# Nanobody replacements against an archaeal dinitrogenase iron-molybdenum cofactor protein

The target is the dinitrogenase iron-molybdenum cofactor protein of a Candidatus Bathyarchaeota archaeon.

Target sequence: MGKKSLKIAVATVGNRGLEDEASPYFGKTKTFTIVTVTNGEIKDVKILQNPAATYEQGAGPVAVQLLAKEGVNLAVGGEIGPGASTLLDQHKIRHITAKPHTKVSEIVKKLLKEGIAST

Starting nanobody, numbered sequentially: QVQLQESGGGLVQAGGSLRLSCAASGSSIRINIMGWYRQAPGKEREFVATISRGGSTNYADSVKGRFTISRDNAKNTVYLQMNSLKPEDTAVYYCAVVGRNLRLAPDFYIYWGQGTQVTVSS

Modelled complex:
């Protein structure tokens, strides 16, 4: 019975890493903060710039493709539209919302406590 | 419970180099991630570079190719080699580590250094 590595992407407003804040927007967020968790411990933190942040349209699909390419297992963010939600499902990326401006560290601690990262 | 000792900041001319170091100490601490953040006056603190215990590195786009992060796991020390420095690199640089106290309930904590000033003159 081996424990798994899980990559969590939080849609974030800046470049502050674990102290950054959840964005109200998924597709047009400025950055994604990627937190890798293995055996209940944080093993890596990476910040991805979102190329879709300045798009007038079509940001959702571009953001989903970015996360899929990164190997993300769980997306956490603000409102995720039905198109983006469908694409996340097609890539087998689970998604949940988080209250805007919640710290990344708080989100990750809650997920680990609740066992959501255990799959 | 974790103490961070930063060194290596200073004043340097544009195009020059500096090497920052940060030694982490504390009993019963596993340090998973070490890194550097910076904050210029009036701006938010921003990510510069991180390195995992296994040696995986991440860099901000603004410093890629100029800065190199490394760590010595035996000494719990992280280094930032900064080459080709520009005036816009002027900031207080903070060492940050993410670790776990092995004597307490499972959780993670973020520890920050006091910061070291880097000033790049044109």
């Amino acid at each position: 019975m081996g424990k798994k590595s899980l990559k969590i992407a939080v849609a974030t407003v800046g470049n502050r890493g674990l102290e950054d804040e959840a964005s109200p927007y998924f597709g047009k967020t400025k950055t994604f903060t990627i937190v890798t968790v293995t055996n209940g411990e944080i093993k890596d933190v990476k910040i991805l710039q979102n190329p879709a942040a300045t798009y007038e349209q079509g940001a959702g699909p571009v953001a989903v493709q970015l996360l899929a390419k990164e190997g993300v297992n769980l997306a956490v963010g603000g409102e995720i539209g039905p198109g983006a939600s469908t694409l996340l499902d097609q890539h087998k990326i689970r998604h949940i919302t988080a209250k805007p401006h919640t710290k990344v560290s708080e989100i990750v601690k809650k997920l680990l406590k609740e066992g959501i990262a255990s799959t | 419970q974790v103490q961070l000792q930063e060194s290596g900041g200073g004043l340097v001319q544009a195009g020059g180099s500096l090497r920052l170091s940060c030694a982490a100490s504390g009993s019963s601490i596993r340090i998973n991630i070490m890194g550097w953040y910076r904050q210029a006056p009036g701006k938010e603190r921003e990510f510069v570079a991180t390195i995992s215990r296994g040696g995986s590195t991440n860099y901000a786009d603004s410093v890629k190719g100029r800065f190199t992060i490394s760590r010595d796991n035996a000494k719990n020390t992280v280094y930032l080699q900064m080459n080709s420095l520009k005036p816009e690199d002027t900031a207080v640089y903070y060492c940050a580590v993410v670790g776990r106290n092995l004597r307490l309930a499972p959780d993670f904590y973020i520890y920050w250094g006091q910061g070291t000033q880097v000033t790049v003159s044109s």

All structures and binding outcomes are computational predictions, and none has been measured.

## N58I/V98L/F108W

The first template is the starting nanobody. Its N58 (CDR2) hydrogen-bonds to target D44 and the V45 backbone and touches K46. In CDR3, V98 contacts target L18, and F108 rests against target I42, S105, V108, K109 and L112.

Next to the template, this candidate is predicted to bind far worse, with no reliable pose. Lost hydrogen bonding or added bulk could be responsible.

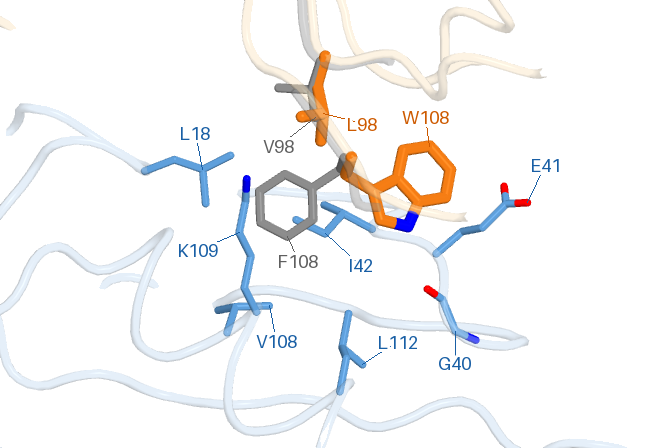
F108W and V98L overlaid on the template pose near target L18, I42 and L112, with old side chains gray, new ones orange and target residues blue. Here and below, any dashes link polar atoms that lie close in one sampled model; the description keeps to bonds found in a majority of the models.

## S56R/G99A

Binder S56 (CDR2) grazes target D44, while G99 (CDR3) has no stable contact.

Following these replacements, the complex shows improved predicted binding, and the candidate becomes the template. R56 lies against target D44, although binder N32 loses its hydrogen bond to target E41. A99 makes no contact but may stiffen the loop.

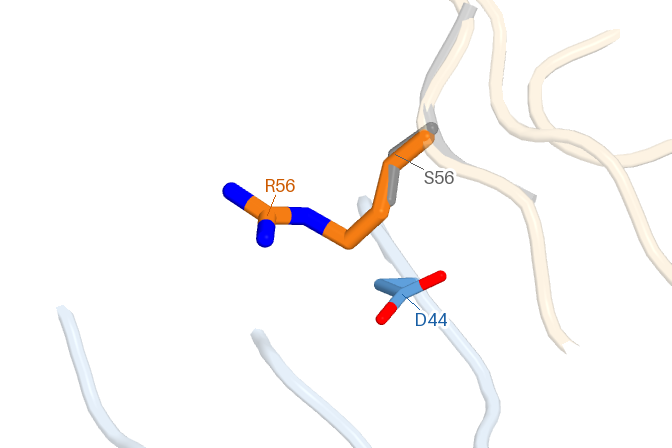
S56R beside target D44.

## I33V/R56T/Y109D

Binder I33 (CDR1) contacts target K43, D44 and V45, and R56 lies against target D44. Binder Y109 (CDR3) has no regular partner.

The replacements yield a binder predicted to grip more firmly, and all are retained. V33 keeps the same partners, T56 only brushes target D44, and D109 brushes target K109. Binder N32 regains its bond to target E41, while binder Y37 and V98 reach target G17 and I42, respectively. Smaller side chains may allow closer seating.

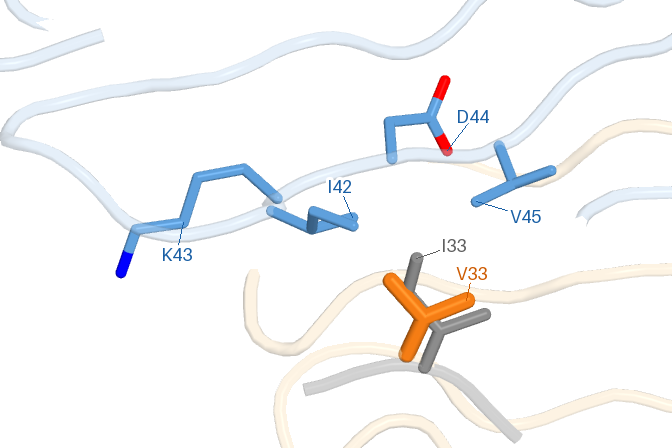
I33V beside target I42, K43, D44 and V45.

## T50L/R100W

Binder T50 (CDR2) hydrogen-bonds to the target V45 backbone, and R100 (CDR3) forms a salt bridge with target E41.

The predicted result is a large regression from the template, and no dependable pose emerges. Both polar interactions are probably forfeited, since leucine has no hydrogen-bonding side chain and tryptophan no charge.

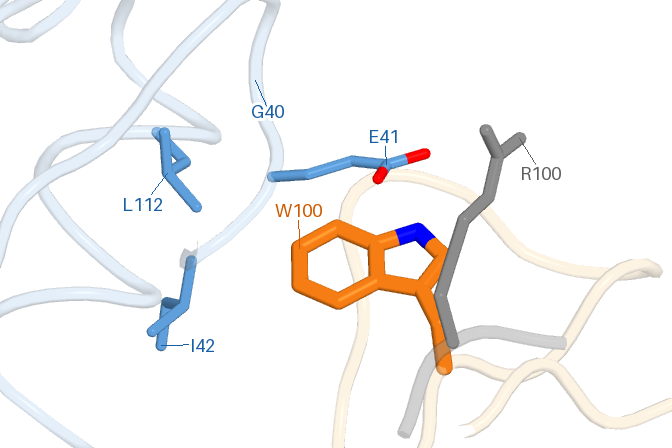
R100W near target G40, E41, I42 and L112.

## R100E/F108Y

Binder R100 pairs with target E41, and F108 occupies the largely hydrophobic patch around target I42, V108 and L112.

The candidate's predicted grip is far looser, and its placement is uncertain. Glutamate would repel target E41, and the tyrosine hydroxyl may suit the patch poorly. Either could explain the loss.

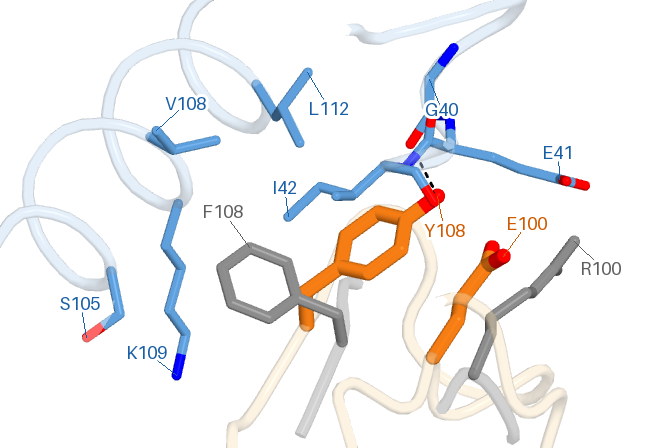
F108Y and R100E near target E41, I42, V108 and L112.

## T50N/L104R

Binder T50 bonds to the target V45 backbone, whereas L104 (CDR3) makes no lasting contact.

Next to the template, this candidate is predicted to bind better, and it takes over that role. N50 preserves the bond, R104 finds no partner, and binder V33 loses contact with target V45. The contacts do not explain the gain.

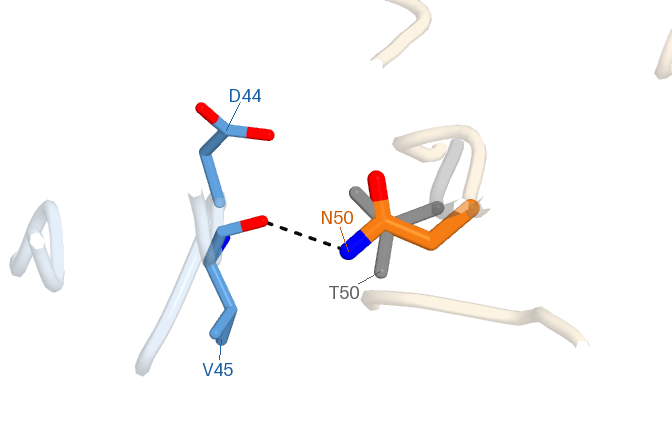
T50N beside target D44 and V45.

## N32L/F108Q

Binder N32 (CDR1) hydrogen-bonds to target E41 and the I42 backbone, and F108 covers the hydrophobic patch.

Following these replacements, predicted binding is impaired, so the template stands. L32 merely rests against target E41. Q108 trades the patch for hydrogen bonds to the target G40 and I42 backbones, and binder P106 leaves target G40. The new bonds apparently do not offset the losses.

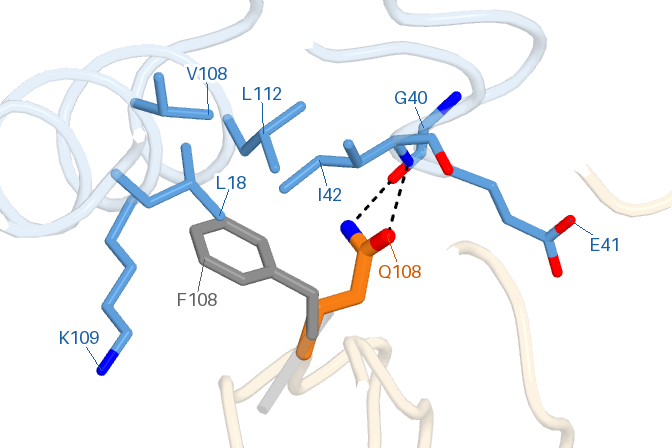
F108Q among target G40, E41, I42 and L112.

## F108N/D109R

Binder F108 fills the patch, and D109 lightly touches target K109.

This pair yields a binder expected to grip about as firmly as the template, which is kept. N108 bonds to the target G40 and I42 backbones and contacts E41 and I42. R109 has no stable partner, and binder D107 loses its salt bridge to target K109. Backbone bonding may substitute for aromatic packing here, suggesting that N32L contributes to the preceding loss.

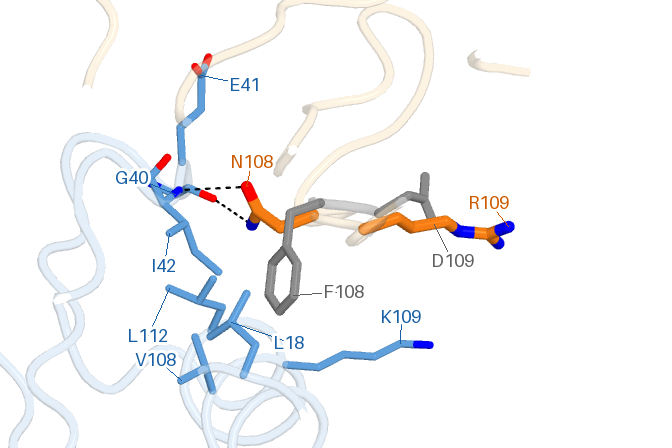
F108N and D109R near target G40, I42 and K109.

## N32R/D107K

Binder N32 bonds to target E41 and the I42 backbone, and D107 (CDR3) forms a salt bridge with target K109.

The prediction is a regression from the template. R32 forms a salt bridge with target E41, but binder R30 loses its own, and the backbone bond disappears. K107 has no partner. The arginines may compete for one carboxylate, while the lysine may be repelled by target K109.

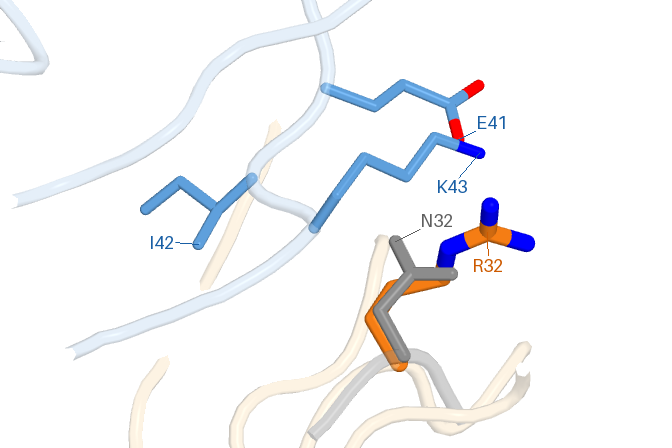
N32R beside target E41, I42 and K43.

## S52P/R53Q/F108W

In CDR2, binder S52 grazes target K43 and D44, and R53 has no consistent contact. Binder F108 sits in the patch.

The candidate's modelled grip is much looser. W108 retains the patch and adds target L18, P52 contacts target D44, and Q53 brushes target K43. However, binder Y37, E44 and N58 lose, respectively, packing with target G17, packing with R16 and the V45 backbone bond. The larger ring or the proline may disturb seating elsewhere.

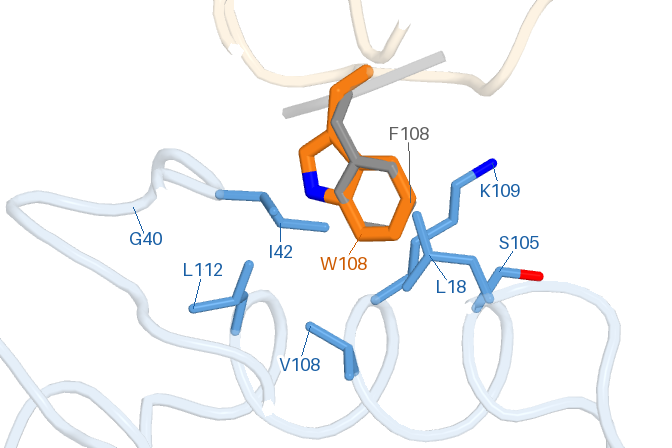
F108W among target L18, I42, V108, K109 and L112.

## R30H/P106H

Binder R30 (CDR1) forms a salt bridge with target E41, and P106 (CDR3) rests on target G40.

Next to the template, this candidate is predicted to bind about equally well and is not adopted. H30 hardly reaches target E41, while H106 maintains the G40 contact. The lost salt bridge may be dispensable because binder R100 also pairs with that glutamate.

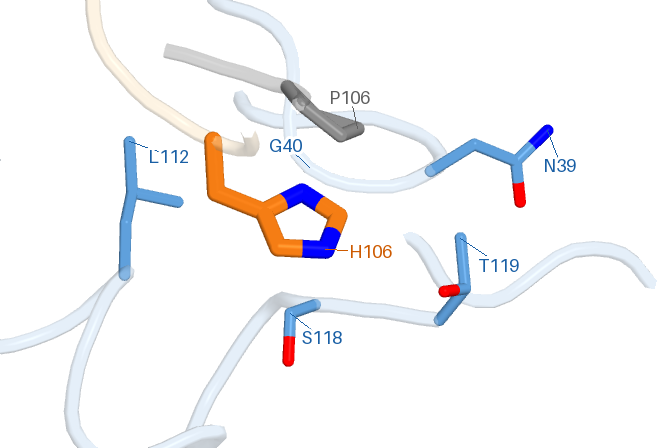
P106H near target N39, G40 and L112.

## N50T/T56N/P106Y

Binder N50 bonds to the target V45 backbone, T56 skims target D44, and P106 touches target G40.

Following these replacements, the complex shows impaired predicted binding. T50 and Y106 keep their contacts, and N56 adds a hydrogen bond to target D44. These contacts leave the loss unexplained, although it is consistent with a preference for asparagine at binder position 50.

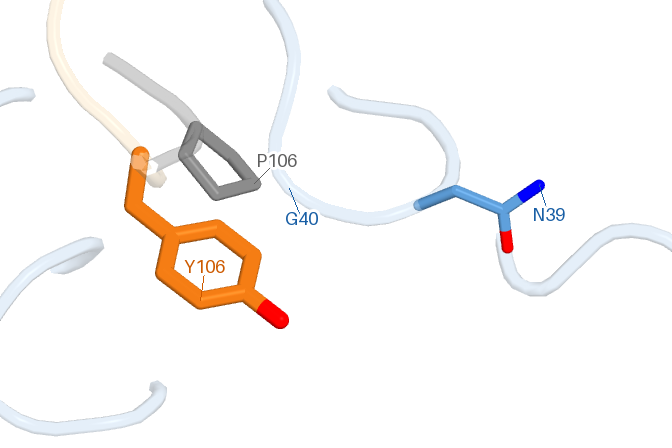
P106Y beside target N39 and G40.

## V33Q/S52D

Binder V33 lightly touches target I42, K43 and D44, and S52 grazes the latter two.

The replacements yield a binder predicted to grip far less firmly, in a shifted pose. Q33 now meets target L87, D52 has no partner, and binder N32 and N58 lose their bonds to the target backbone. Glutamine may be too long, or aspartate may be repelled by target D44.

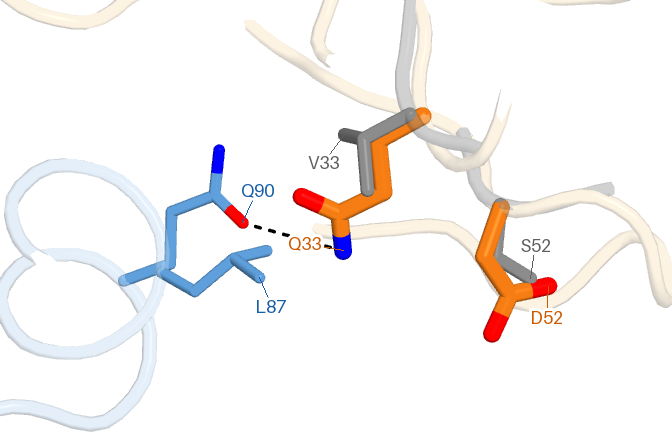
V33Q and S52D with target L87 and Q90, the template overlaid on the new pose.

## N32Y/N50S

Binder N32 bonds to target E41 and the I42 backbone, and N50 to the target V45 backbone.

The computed outcome is a large regression. S50 retains its bond, whereas Y32 lies against target E41 and I42 without bonding to either. Binder P106 also leaves target G40. As with the other replacements of N32, the missing backbone bond is a plausible cause.

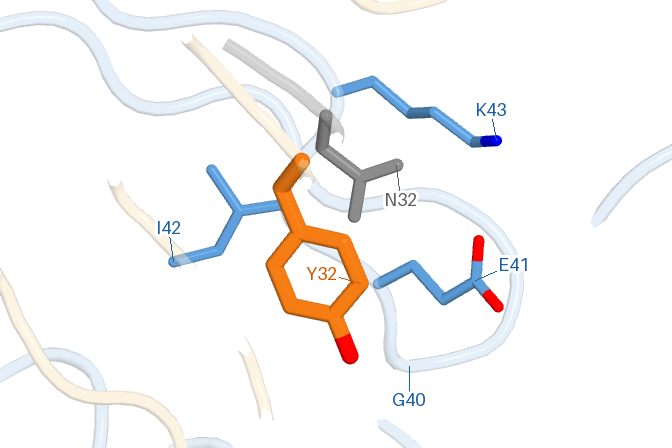
N32Y beside target G40, E41, I42 and K43.

## V33R/T56H

Binder V33 sits at the edge of target I42, K43 and D44, and T56 just reaches target D44.

The candidate's predicted grip is far looser, with no trustworthy pose. Arginine may crowd this target strand or repel its K43, though histidine could also contribute.

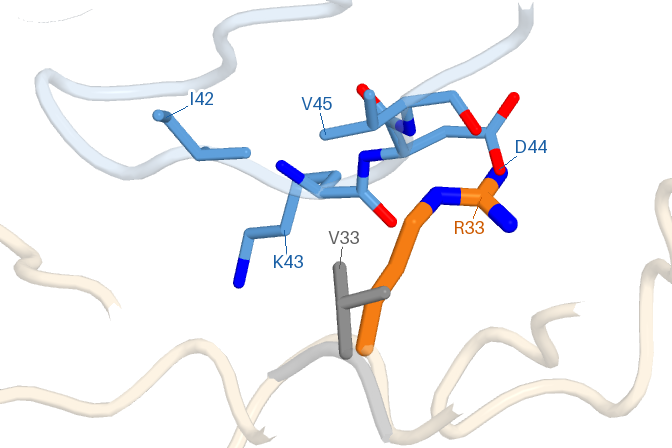
V33R overlaid on the template pose beside target I42, K43, D44 and V45.

## R30K/V33T/S52T

Binder R30 pairs with target E41, while V33 and S52 lightly touch the strand around target K43 and D44.

Next to the template, this candidate is predicted to bind far worse and cannot be placed reliably. The cause is unclear for such conservative replacements. Because H30 is tolerated, added polarity at binder position 33 or branching at 52 seems more likely.

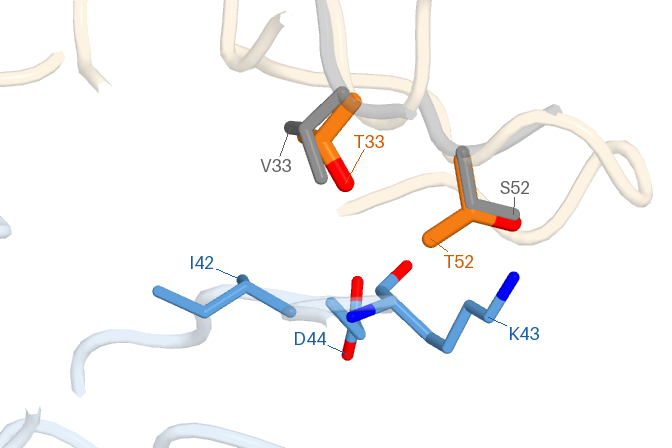
V33T and S52T overlaid on the template pose near target I42, K43 and D44.

## Final design

The best design is the template established by T50N/L104R. It carries I33V/T50N/S56T/G99A/L104R/Y109D and is predicted to bind far better than the starting nanobody, with a confidently modelled interface.

Final sequence: QVQLQESGGGLVQAGGSLRLSCAASGSSIRINVMGWYRQAPGKEREFVANISRGGTTNYADSVKGRFTISRDNAKNTVYLQMNSLKPEDTAVYYCAVVARNLRRAPDFDIYWGQGTQVTVSS

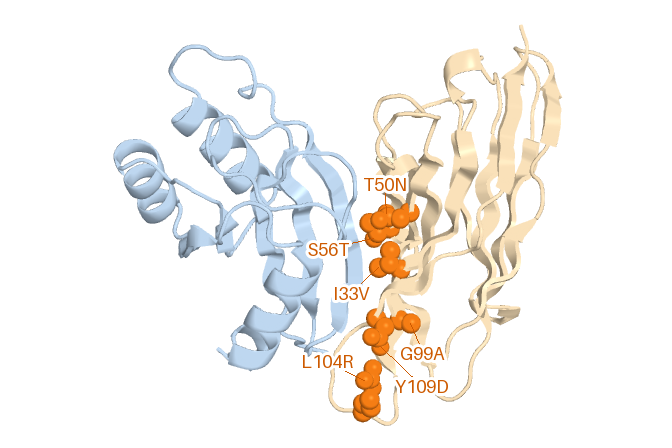
The final complex, with the target pale blue, the binder pale orange and side chains that differ from the start as orange spheres.

## What the predictions favor

Every candidate combines replacements, so individual preferences are inferences. The predictions favor compact polar side chains along the target strand from E41 to I47. Binder N32 bonds to the target I42 backbone, and N50 and N58 to the V45 backbone. A small hydrophobic residue suits binder position 33, and serine suits 52.

Target E41 favors a positive partner, particularly binder R100, with R30 more dispensable. Binder D107 complements target K109. Phenylalanine at binder position 108 fits target I42, V108 and L112, although asparagine performs comparably when paired with D109R. Binder V98 and I110 cover target L18, and framework residues Y37, E44, F47 and W112, all left unchanged, engage the target loop from N15 to E19.

The predictions argue against larger aromatics at binder position 108, long or polar side chains at 33, replacing N32, S52 or R100, and placing like charges opposite target E41, D44 or K109.